# Mutational analysis of a minibinder against a GCN5-related N-acetyltransferase

The target was a GCN5-related N-acetyltransferase.

Target sequence: MDFSYKYITGDCLSSAELYTILMLRSEVFVVEQNCVYQDIDGEDLSQLTTHVICYSQDKKVAAYSRILYQHTSETGLAKIGRVIVQKKFRGLRLGSSLLQHSIDQIKQEKSANTITGMKLSAQSHLAKFYGALGFTSVGDVYDEDGIPHIDMISDLS

Starting binder sequence: MNAKEILELIEKVEKLLEEKKFKEALKLAIKTAKEVDEFLDKTGDERIAWYFWELMIERKGLNPKR

Backbone model:
Amino acid sequence: MDFSYKYITGDCLSSAELYTILMLRSEVFVVEQNCVYQDIDGEDLSQLTTHVICYSQDKKVAAYSRILYQHTSETGLAKIGRVIVQKKFRGLRLGSSLLQHSIDQIKQEKSANTITGMKLSAQSHLAKFYGALGFTSVGDVYDEDGIPHIDMISDLS
Amino acid sequence: MNAKEILELIEKVEKLLEEKKFKEALKLAIKTAKEVDEFLDKTGDERIAWYFWELMIERKGLNPKR
């Protein structure tokens, strides 16, 4: 089964693309995972936001992530978040593929922006996985919804 | 733990997530992750680790609030 990736900045989203992204995030984070929070947080329409969409061969959305560049001028760090693999497409290694494509996109943007690295917020028991992708833990473990988390960064300098 | 025992733990985590028993799933996932990490460190065999990591990333790999 073949997958393709599309990268769309927030200011270039069509209405249909935005609706699809927000529907997917609501379906997975809220309905499936019972994680009630303000998912639509004002960041999605910015030119400093890149939406990473993985399409199946028959043009269904299989996976999604969001890259935020809003704070790179202060920190140098692009942020990866909102990671989703659609239920129908689980078990196909799309989680790691999605993350690698997100990482590669940030590397591609490095020369055009003040990017020195990237960060994510991980459940702390998965730190070794993100370590295999080049991230290292920073700061202290913190609790989010009863789950231990840690921030992790990858230095691209 | 040996590979078969770890795979059984991973299957239990998957069942708990499917049943939306998230507190129980988290508890077992943390225990399972320790066993997966230890097995990887002892054997160098990454296959079980990648299976577990993909399961977790597909379900709750990143903090959605951050």
């Amino acid at each position: 089964m073949d997958f393709s990736y599309k990268y769309i900045t927030g200011d270039c989203l069509s209405s249909a693309e935005l609706y699809t992204i927000l529907m997917l995030r609501s379906e997975v984070f809220v309905v499936e995972q019972n994680c009630v929070y303000q998912d639509i947080d004002g960041e999605d329409l910015s030119q400093l936001t890149t939406h990473v969409i993985c399409y199946s061969q028959d043009k269904k959305v299989a996976a999604y992530s969001r890259i935020l560049y809003q704070h790179t001028s202060e920190t140098g760090l692009a942020k990866i978040g909102r990671v989703i693999v659609q239920k129908k497409f689980r078990g196909l290694r799309l989680g790691s593929s999605l993350l690698q494509h997100s990482i590669d996109q940030i590397k591609q943007e490095k020369s055009a922006n003040t990017i020195t690295g990237m960060k994510l917020s991980a459940q702390s028991h998965l730190a070794k996985f993100y370590g295999a992708l080049g991230f290292t833990s920073v700061g202290d473990v913190y609790d989010e919804d009863g789950i231990p988390h840690i921030d992790m960064i990858s230095d691209l300098s | 733990m040996n590979a078969k025992e770890i795979l059984e733990l991973i299957e239990k985590v998957e069942k708990l997530l499917e049943e939306k028993k998230f507190k129980e799933a988290l508890k077992l996932a943390i225990k399972t992750a320790k066993e997966v990490d230890e097995f990887l460190d002892k054997t160098g065999d990454e296959r079980i680790a990648w299976y577990f990591w993909e399961l977790m990333i597909e379900r709750k790999g990143l903090n959605p609030k951050r």

All structures and binding changes described here were predicted computationally, and none was measured.

## Asp41→Glu and Lys60→Pro

Binder Asp41, in helix 2, formed a salt bridge with target Lys128, while Lys60, in the binder's C-terminal loop, only grazed the target. The mutant was predicted to be about as effective a binder as the starting design, which remained the current lead. Pro60 packed against target Glu32, Gln33 and Arg90, but salt bridges from binder positions 41 and 65 disappeared, possibly cancelling that gain.

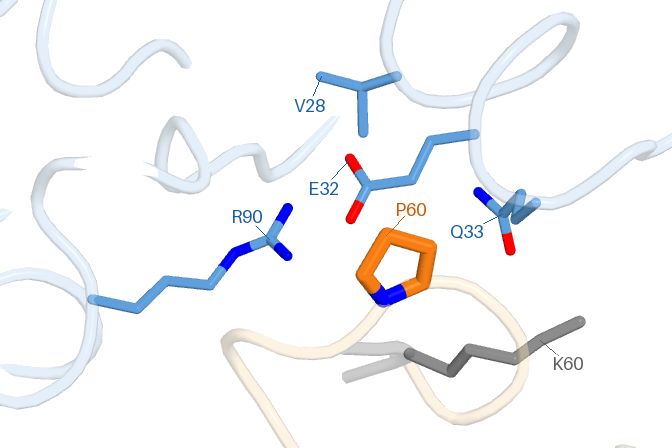
Lys60→Pro with target Val28, Glu32, Gln33 and Arg90 (old side chain gray, new one orange, target residues blue). Dashes in these pictures mark polar contacts in a single prediction; some don't hold up in repeat predictions, and the text doesn't count them.

## Ala29→Pro and Gly61→Asp

Binder Ala29 (helix 2) and Gly61 (loop) lightly touched target His125 and Gln123, respectively. In simulations of the complex, the mutant was predicted to bind far less favorably than the current lead. No reliable pose emerged, leaving no contacts to interpret. Proline may have disrupted helix 2, although a contribution from Asp61 could not be excluded.

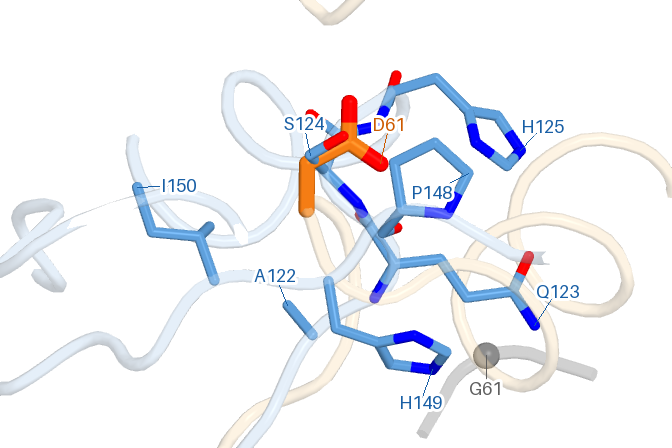
Gly61→Asp, overlaid on the earlier pose, with target Gln123, His125 and Pro148.

## Lys60→Pro and Pro64→Ile

In the binder's loop, Lys60 made only glancing contacts, whereas Pro64 packed against target Phe29 and hydrogen-bonded through its backbone to Arg82. The pair seemed to help predicted binding, and this mutant became the current lead. In a shifted pose, Pro60 met target Val28 and Phe29, Ile64 met Val83, and the backbone of binder residues 61–63 bonded to target Gln123 and His125. Relocating the proline may have let the loop fit this surface more closely.

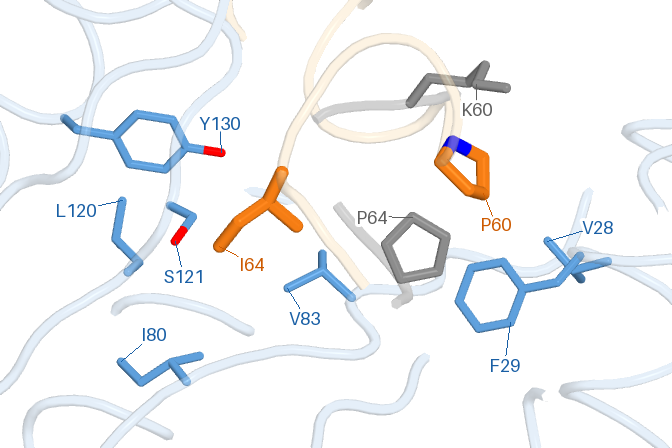
Pro64→Ile and Lys60→Pro with target Val28, Phe29, Val83 and Leu120.

## Asp37→Trp, Trp53→Met and Asn63→Ser

Binder Asp37 (helix 2) touched target Lys128, Trp53 (helix 3) covered Lys128 and Phe129, and the backbone of loop residue Asn63 bonded to target Gln123 and Tyr130. The mutant was a much weaker predicted binder than the current lead. Trp37 and Met53 both reached target Phe129, but Ser63 made no lasting contact. Loop detachment or loss of the broad Trp53 ring could have been responsible.

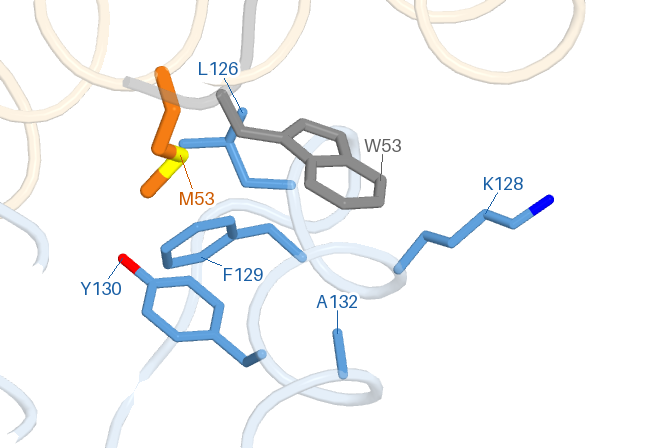
Trp53→Met with target Leu126, Lys128, Phe129 and Tyr130.

## Phe22→Met, Met56→Glu and Arg66→Phe

Binder Phe22 (helix 2) contacted target Gln33, Met56 (helix 3) contacted Leu126, and the terminal Arg66 lay against Phe29, Tyr37 and Arg82. The mutant was computed to bind less favorably than the current lead. Phe66 moved to target Lys79 and residues 119–121, and loop backbone bonds to Gln123 and His125 were lost. Glu56 also placed a charge against hydrophobic target Leu126, probably a poor match.

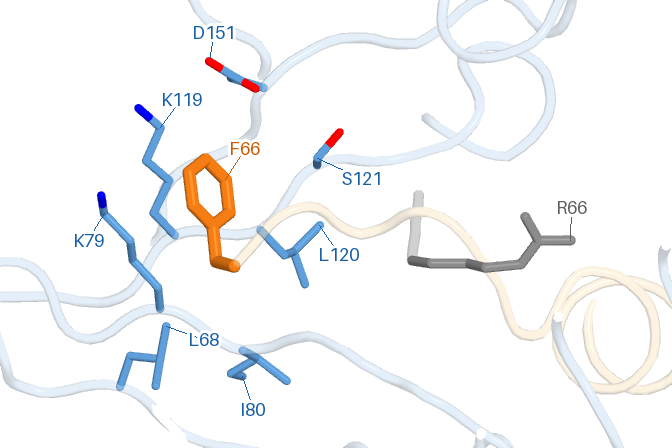
Arg66→Phe with target Lys79, Lys119, Leu120 and Ser121.

## Val36→Ala and Glu58→Ser

Binder Val36 (helix 2) had no stable target contact. Glu58 (helix 3) packed against target Val85 and Arg90 and hydrogen-bonded to the backbone of Gly91, Leu94 and Gly95. Together, the mutations appeared to hurt predicted binding severely. Ser58 bonded to the target's Val85 backbone instead. Short and neutral, serine probably could not replace a carboxylate at the start of a target helix, where exposed backbone amides favor negative charge.

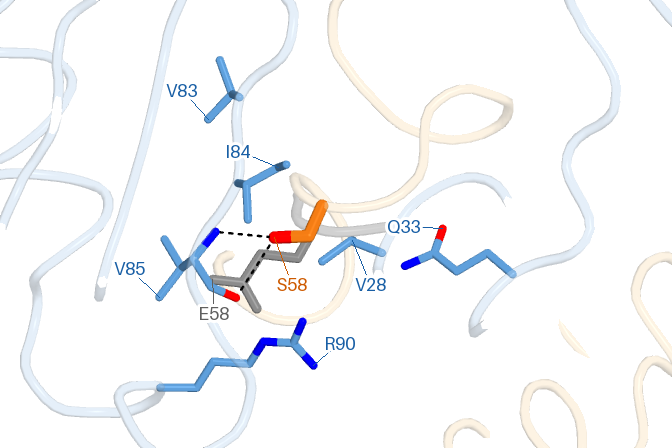
Glu58→Ser with target Gln33, Val85 and Arg90.

## Trp53→Met and Glu58→Ser

In binder helix 3, Trp53 rested on target Lys128 and Phe129, and Glu58 engaged the backbone at Gly91, Leu94 and Gly95. This mutant was computed to be a far weaker binder than the current lead. The pose changed, with Met53 touching target Gly95 and Phe129 and Ser58 merely skimming the surface. The smaller side chains likely held helix 3 less securely.

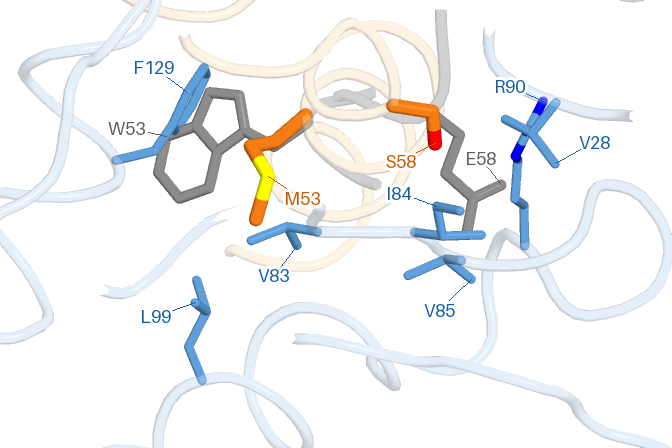
Glu58→Ser and Trp53→Met with target Val85, Arg90, Leu99 and Phe129.

## Glu54→Tyr and Ile64→Leu

Binder Glu54 (helix 3) contacted target Arg93 and hydrogen-bonded to Ser96, while loop residue Ile64 touched target Val83. Simulations predicted much less favorable binding for the mutant than for the current lead. Tyr54 packed against the same partners without the hydrogen bond, and Leu64 contacted target Val83, Leu120 and Ser121. Losing a carboxylate near the target helix's start may have outweighed the added packing, but neither mutation was tested alone.

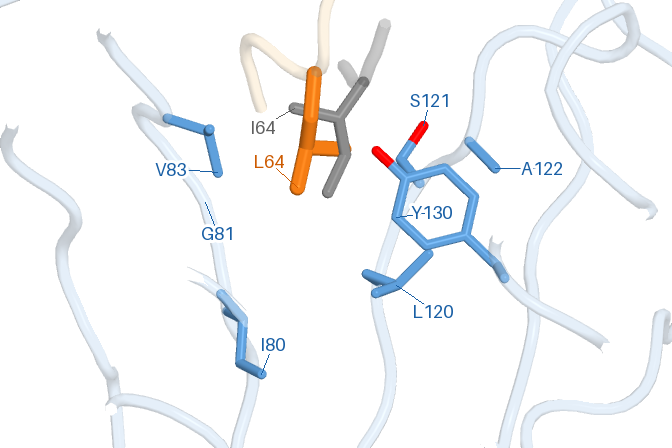
Ile64→Leu with target Val83, Leu120 and Ser121.

## Glu58→Ser and Asn63→Ser

Binder Glu58 linked helix 3 to target Gly91, Leu94 and Gly95, and Asn63 linked the loop backbone to target Gln123 and Tyr130. The two serines seemed to hurt computed binding greatly. The binder repositioned, with Ser58 bonding to target Gln33 and Val85, and Ser63 to Lys79. These replacement bonds apparently did not compensate for the original network.

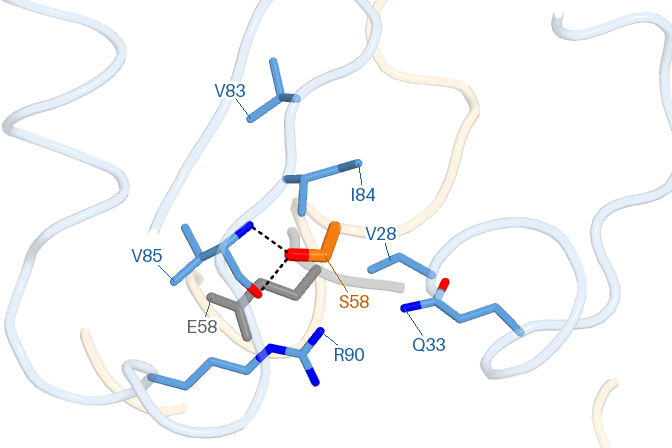
Glu58→Ser with target Gln33, Ile84, Val85 and Arg90.

## Phe52→Tyr, Glu58→Val and Arg59→Asn

In binder helix 3, Phe52 brushed target Leu126 and Glu58 bonded to the target backbone. Loop residue Arg59 lay against the like-charged target Arg90. The mutant was a weaker predicted binder than the current lead. Tyr52 and Asn59 made little or no contact. Val58 still packed against target Val85 and Arg90 but lacked the carboxylate's hydrogen bonds, suggesting that packing alone was insufficient.

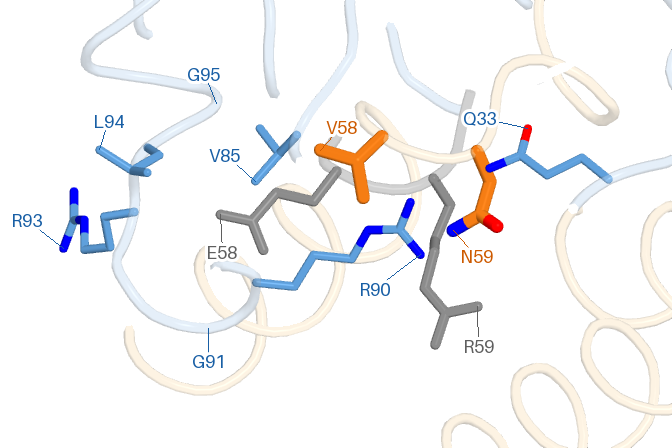
Glu58→Val and Arg59→Asn with target Gln33, Val85, Arg90 and Gly91.

## Glu14→Lys, Phe22→Gly and Leu62→Phe

Binder Glu14 (helix 1) had no persistent target contact, Phe22 (helix 2) touched target Gln33, and the loop backbone at Leu62 bonded to target His125. In the modelled complex, the mutant was predicted to bind more favorably, and it became the current lead. Lys14 and Gly22 made no stable contacts, Phe62 only grazed target Gln123, His125 and Leu126, and binder Glu58 lost its bonds to Leu94 and Gly95 while keeping Gly91. The contacts did not explain the improvement.

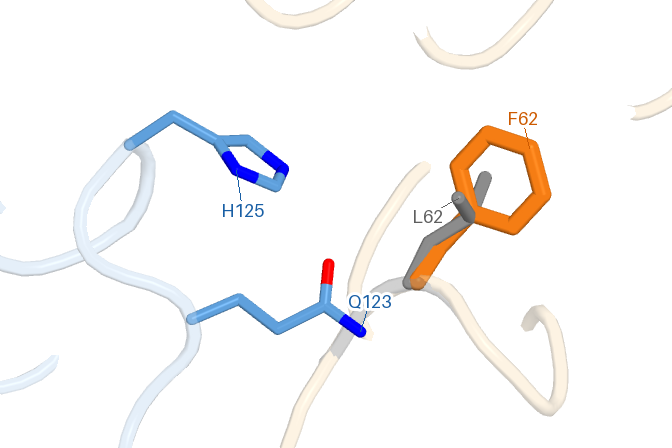
Leu62→Phe with target Gln123 and His125.

## Glu58→Trp and Arg66→His

Binder Glu58 bonded to target Gly91, and the terminal Arg66 contacted target Phe29, Gln33, Tyr37 and Arg82. The pair appeared to impair predicted binding sharply. In an altered pose, Trp58 lay against target Gln33, Ile84 and Arg90, while His66 moved to Lys79 and Glu144. The bulky indole probably could not use the polar site that glutamate had occupied.

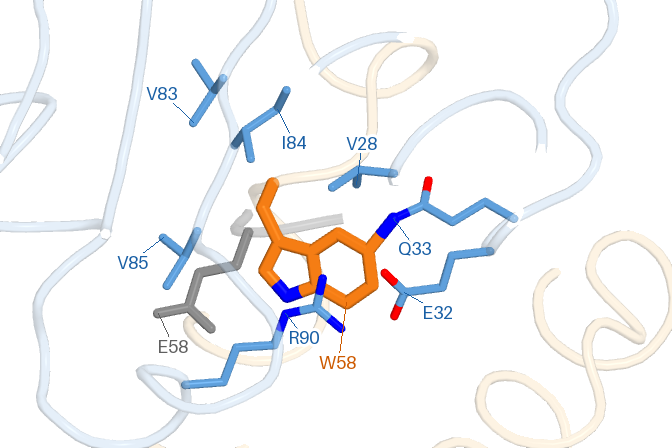
Glu58→Trp with target Gln33, Ile84 and Arg90.

## Ala33→Tyr, Asp41→Leu and Lys65→Tyr

In binder helix 2, Ala33 touched target His125 and Asp41 paired with Lys128. Loop residue Lys65 formed a salt bridge with target Glu144. The mutant was predicted to be a weaker binder than the current lead. Tyr33 spread over target Gln123, His125 and Leu126, Tyr65 reached the surface around Phe29 and Tyr37, and Leu41 disengaged. Losing the original charge pairs may have mattered, although new ones formed elsewhere.

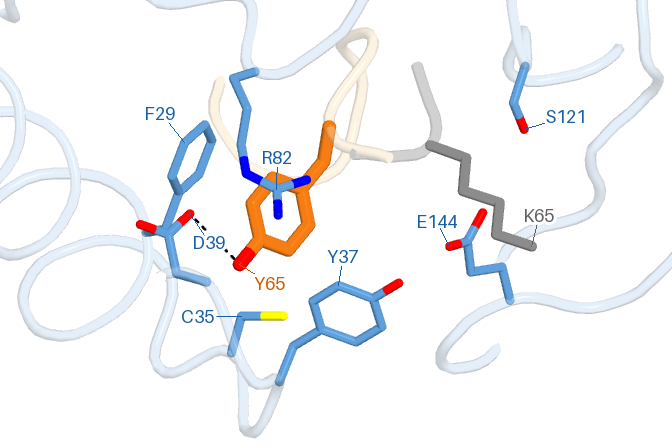
Lys65→Tyr with target Phe29, Tyr37, Asp39, Arg82 and Glu144.

## Trp53→Met and Asn63→Ala

Binder Trp53 (helix 3) covered target Lys128, Phe129 and Ala132, and the loop backbone at Asn63 bonded to target Gln123 and Tyr130. In simulations, this mutant was predicted to bind far less favorably than the current lead. Met53 contacted target Leu126 and Phe129, whereas Ala63 scarcely reached the target. Reduced aromatic packing and a looser loop were both plausible causes.

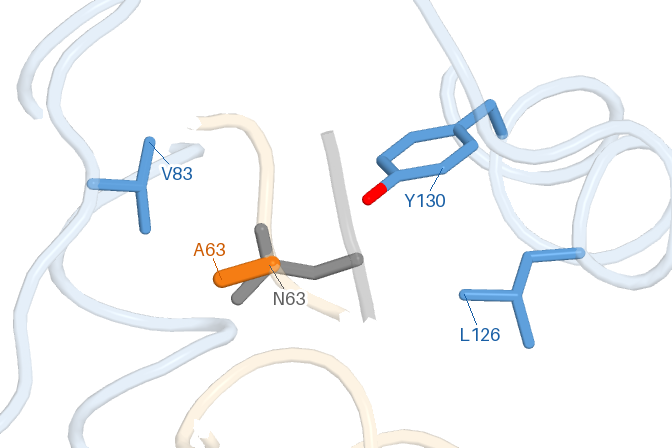
Asn63→Ala with target Val83, Leu126 and Tyr130.

## Glu58→Phe, Pro60→Met and Ile64→Gln

Binder Glu58 bonded to target Gly91. In the adjoining loop, Pro60 contacted target Val28, Glu32 and Gln33, and Ile64 contacted Val83 and Leu120. The combination seemed very damaging to predicted binding. The pose moved, leaving Phe58 against target Val85, the Met60 backbone bonded to Gln123, and Gln64 hardly engaged. Removing both a polar anchor and hydrophobic loop packing likely contributed.

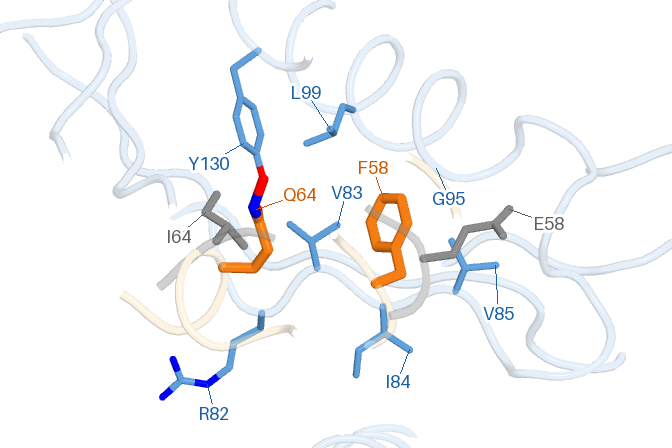
Glu58→Phe and Ile64→Gln with target Arg82, Val83, Val85 and Gly95.

## Leu26→Tyr, Glu58→Met and Ile64→Tyr

Binder Leu26 (helix 2) touched target Ile147, Glu58 (helix 3) bonded to Gly91, and Ile64 (loop) rested on Val83 and Leu120. The mutant was a much weaker computed binder than the current lead. As the pose shifted, Tyr26 added target Gln123, Met58 packed against Ile84, Val85 and Arg90, and Tyr64 moved to Tyr37. Methionine offered length without a carboxylate, and tyrosine may have been too large for the isoleucine site.

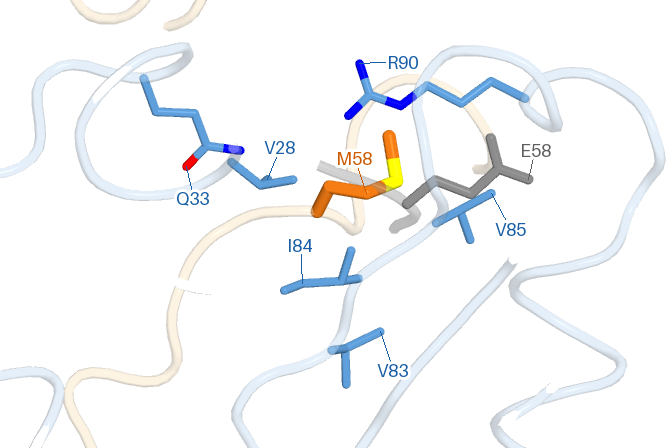
Glu58→Met with target Ile84, Val85 and Arg90.

## Ala29→Ser and Gly61→Leu

Binder Ala29 (helix 2) brushed target His125, and the loop backbone at Gly61 bonded to target Gln123. The mutant was predicted to bind more favorably and became the current lead. Both positions kept the same contacts. However, binder Glu58 regained its bonds to target Leu94 and Gly95, and binder Asn63 exchanged its bonds with Gln123 and Tyr130 for bonding to the Val83 backbone. The benefit may therefore have been indirect, perhaps through restricted loop flexibility.

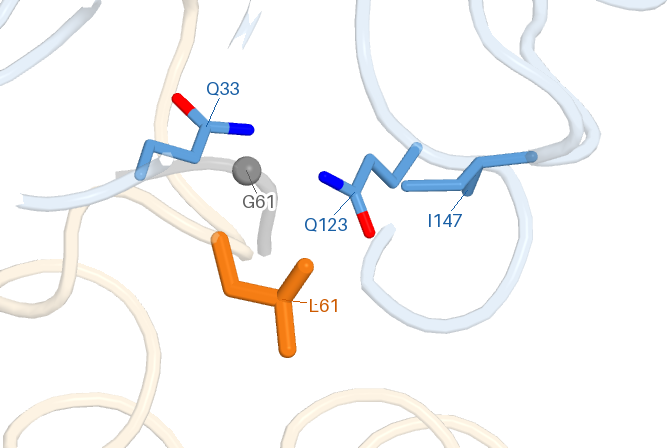
Gly61→Leu with target Gln33, Gln123 and Ile147.

## Val36→Ala, Asp37→Trp and Glu58→Ser

In binder helix 2, Val36 had no lasting target contact and Asp37 touched target Lys128. Glu58 (helix 3) engaged target Gly91, Leu94 and Gly95. These mutations appeared to hurt predicted binding greatly. In a displaced pose, Trp37 covered target Lys128, Phe129 and Ala132, while binder Trp53 lost Lys128 and Ala132. Ser58 bonded to target Gln33 and Val85. Competition between the tryptophans may have compounded the loss of the carboxylate.

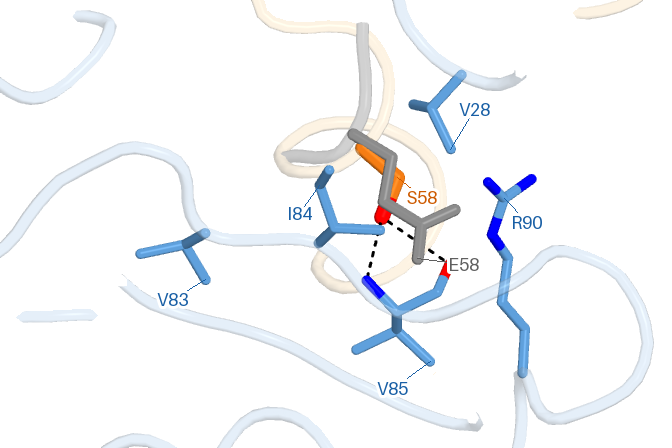
Glu58→Ser with target Val28, Val83, Val85 and Arg90.

## Final design and interface preferences

The best design carried Glu14→Lys, Phe22→Gly, Ala29→Ser, Lys60→Pro, Gly61→Leu, Leu62→Phe and Pro64→Ile. It was predicted to bind far better than the starting design, with a confidently modelled interface.

Final binder sequence: MNAKEILELIEKVKKLLEEKKGKEALKLSIKTAKEVDEFLDKTGDERIAWYFWELMIERPLFNIKR

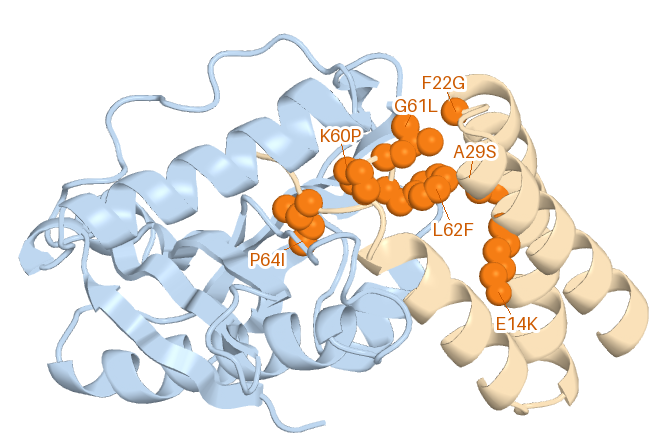
The whole final complex, with the target pale blue, the binder pale orange and side chains differing from the start as orange spheres.

The predictions favored glutamates at binder positions 54 and 58, hydrogen-bonding to the target's loop and helix start at Gly91–Ser96. They also favored tryptophan at 53, with hydrophobic Trp50, Met56 and Ile57, over target Leu126, Phe129 and Ala132. In the binder's loop, the preferred combination placed Pro60 against target Val28, Glu32 and Gln33, Asn63 at the Val83 backbone, and branched, hydrophobic Ile64 against Val83 and Leu120. Basic binder residues Lys65 and Arg66 complemented the target's acidic Glu144 and Asp145.

The predictions disfavored every mutant replacing binder Glu58, whether with a small, aliphatic or aromatic residue. Mutants replacing Trp53, Glu54 or Asn63, placing a charge at 56, or introducing proline into helix 2 also fared poorly. Because mutations were always combined, these preferences for individual positions remained inferences.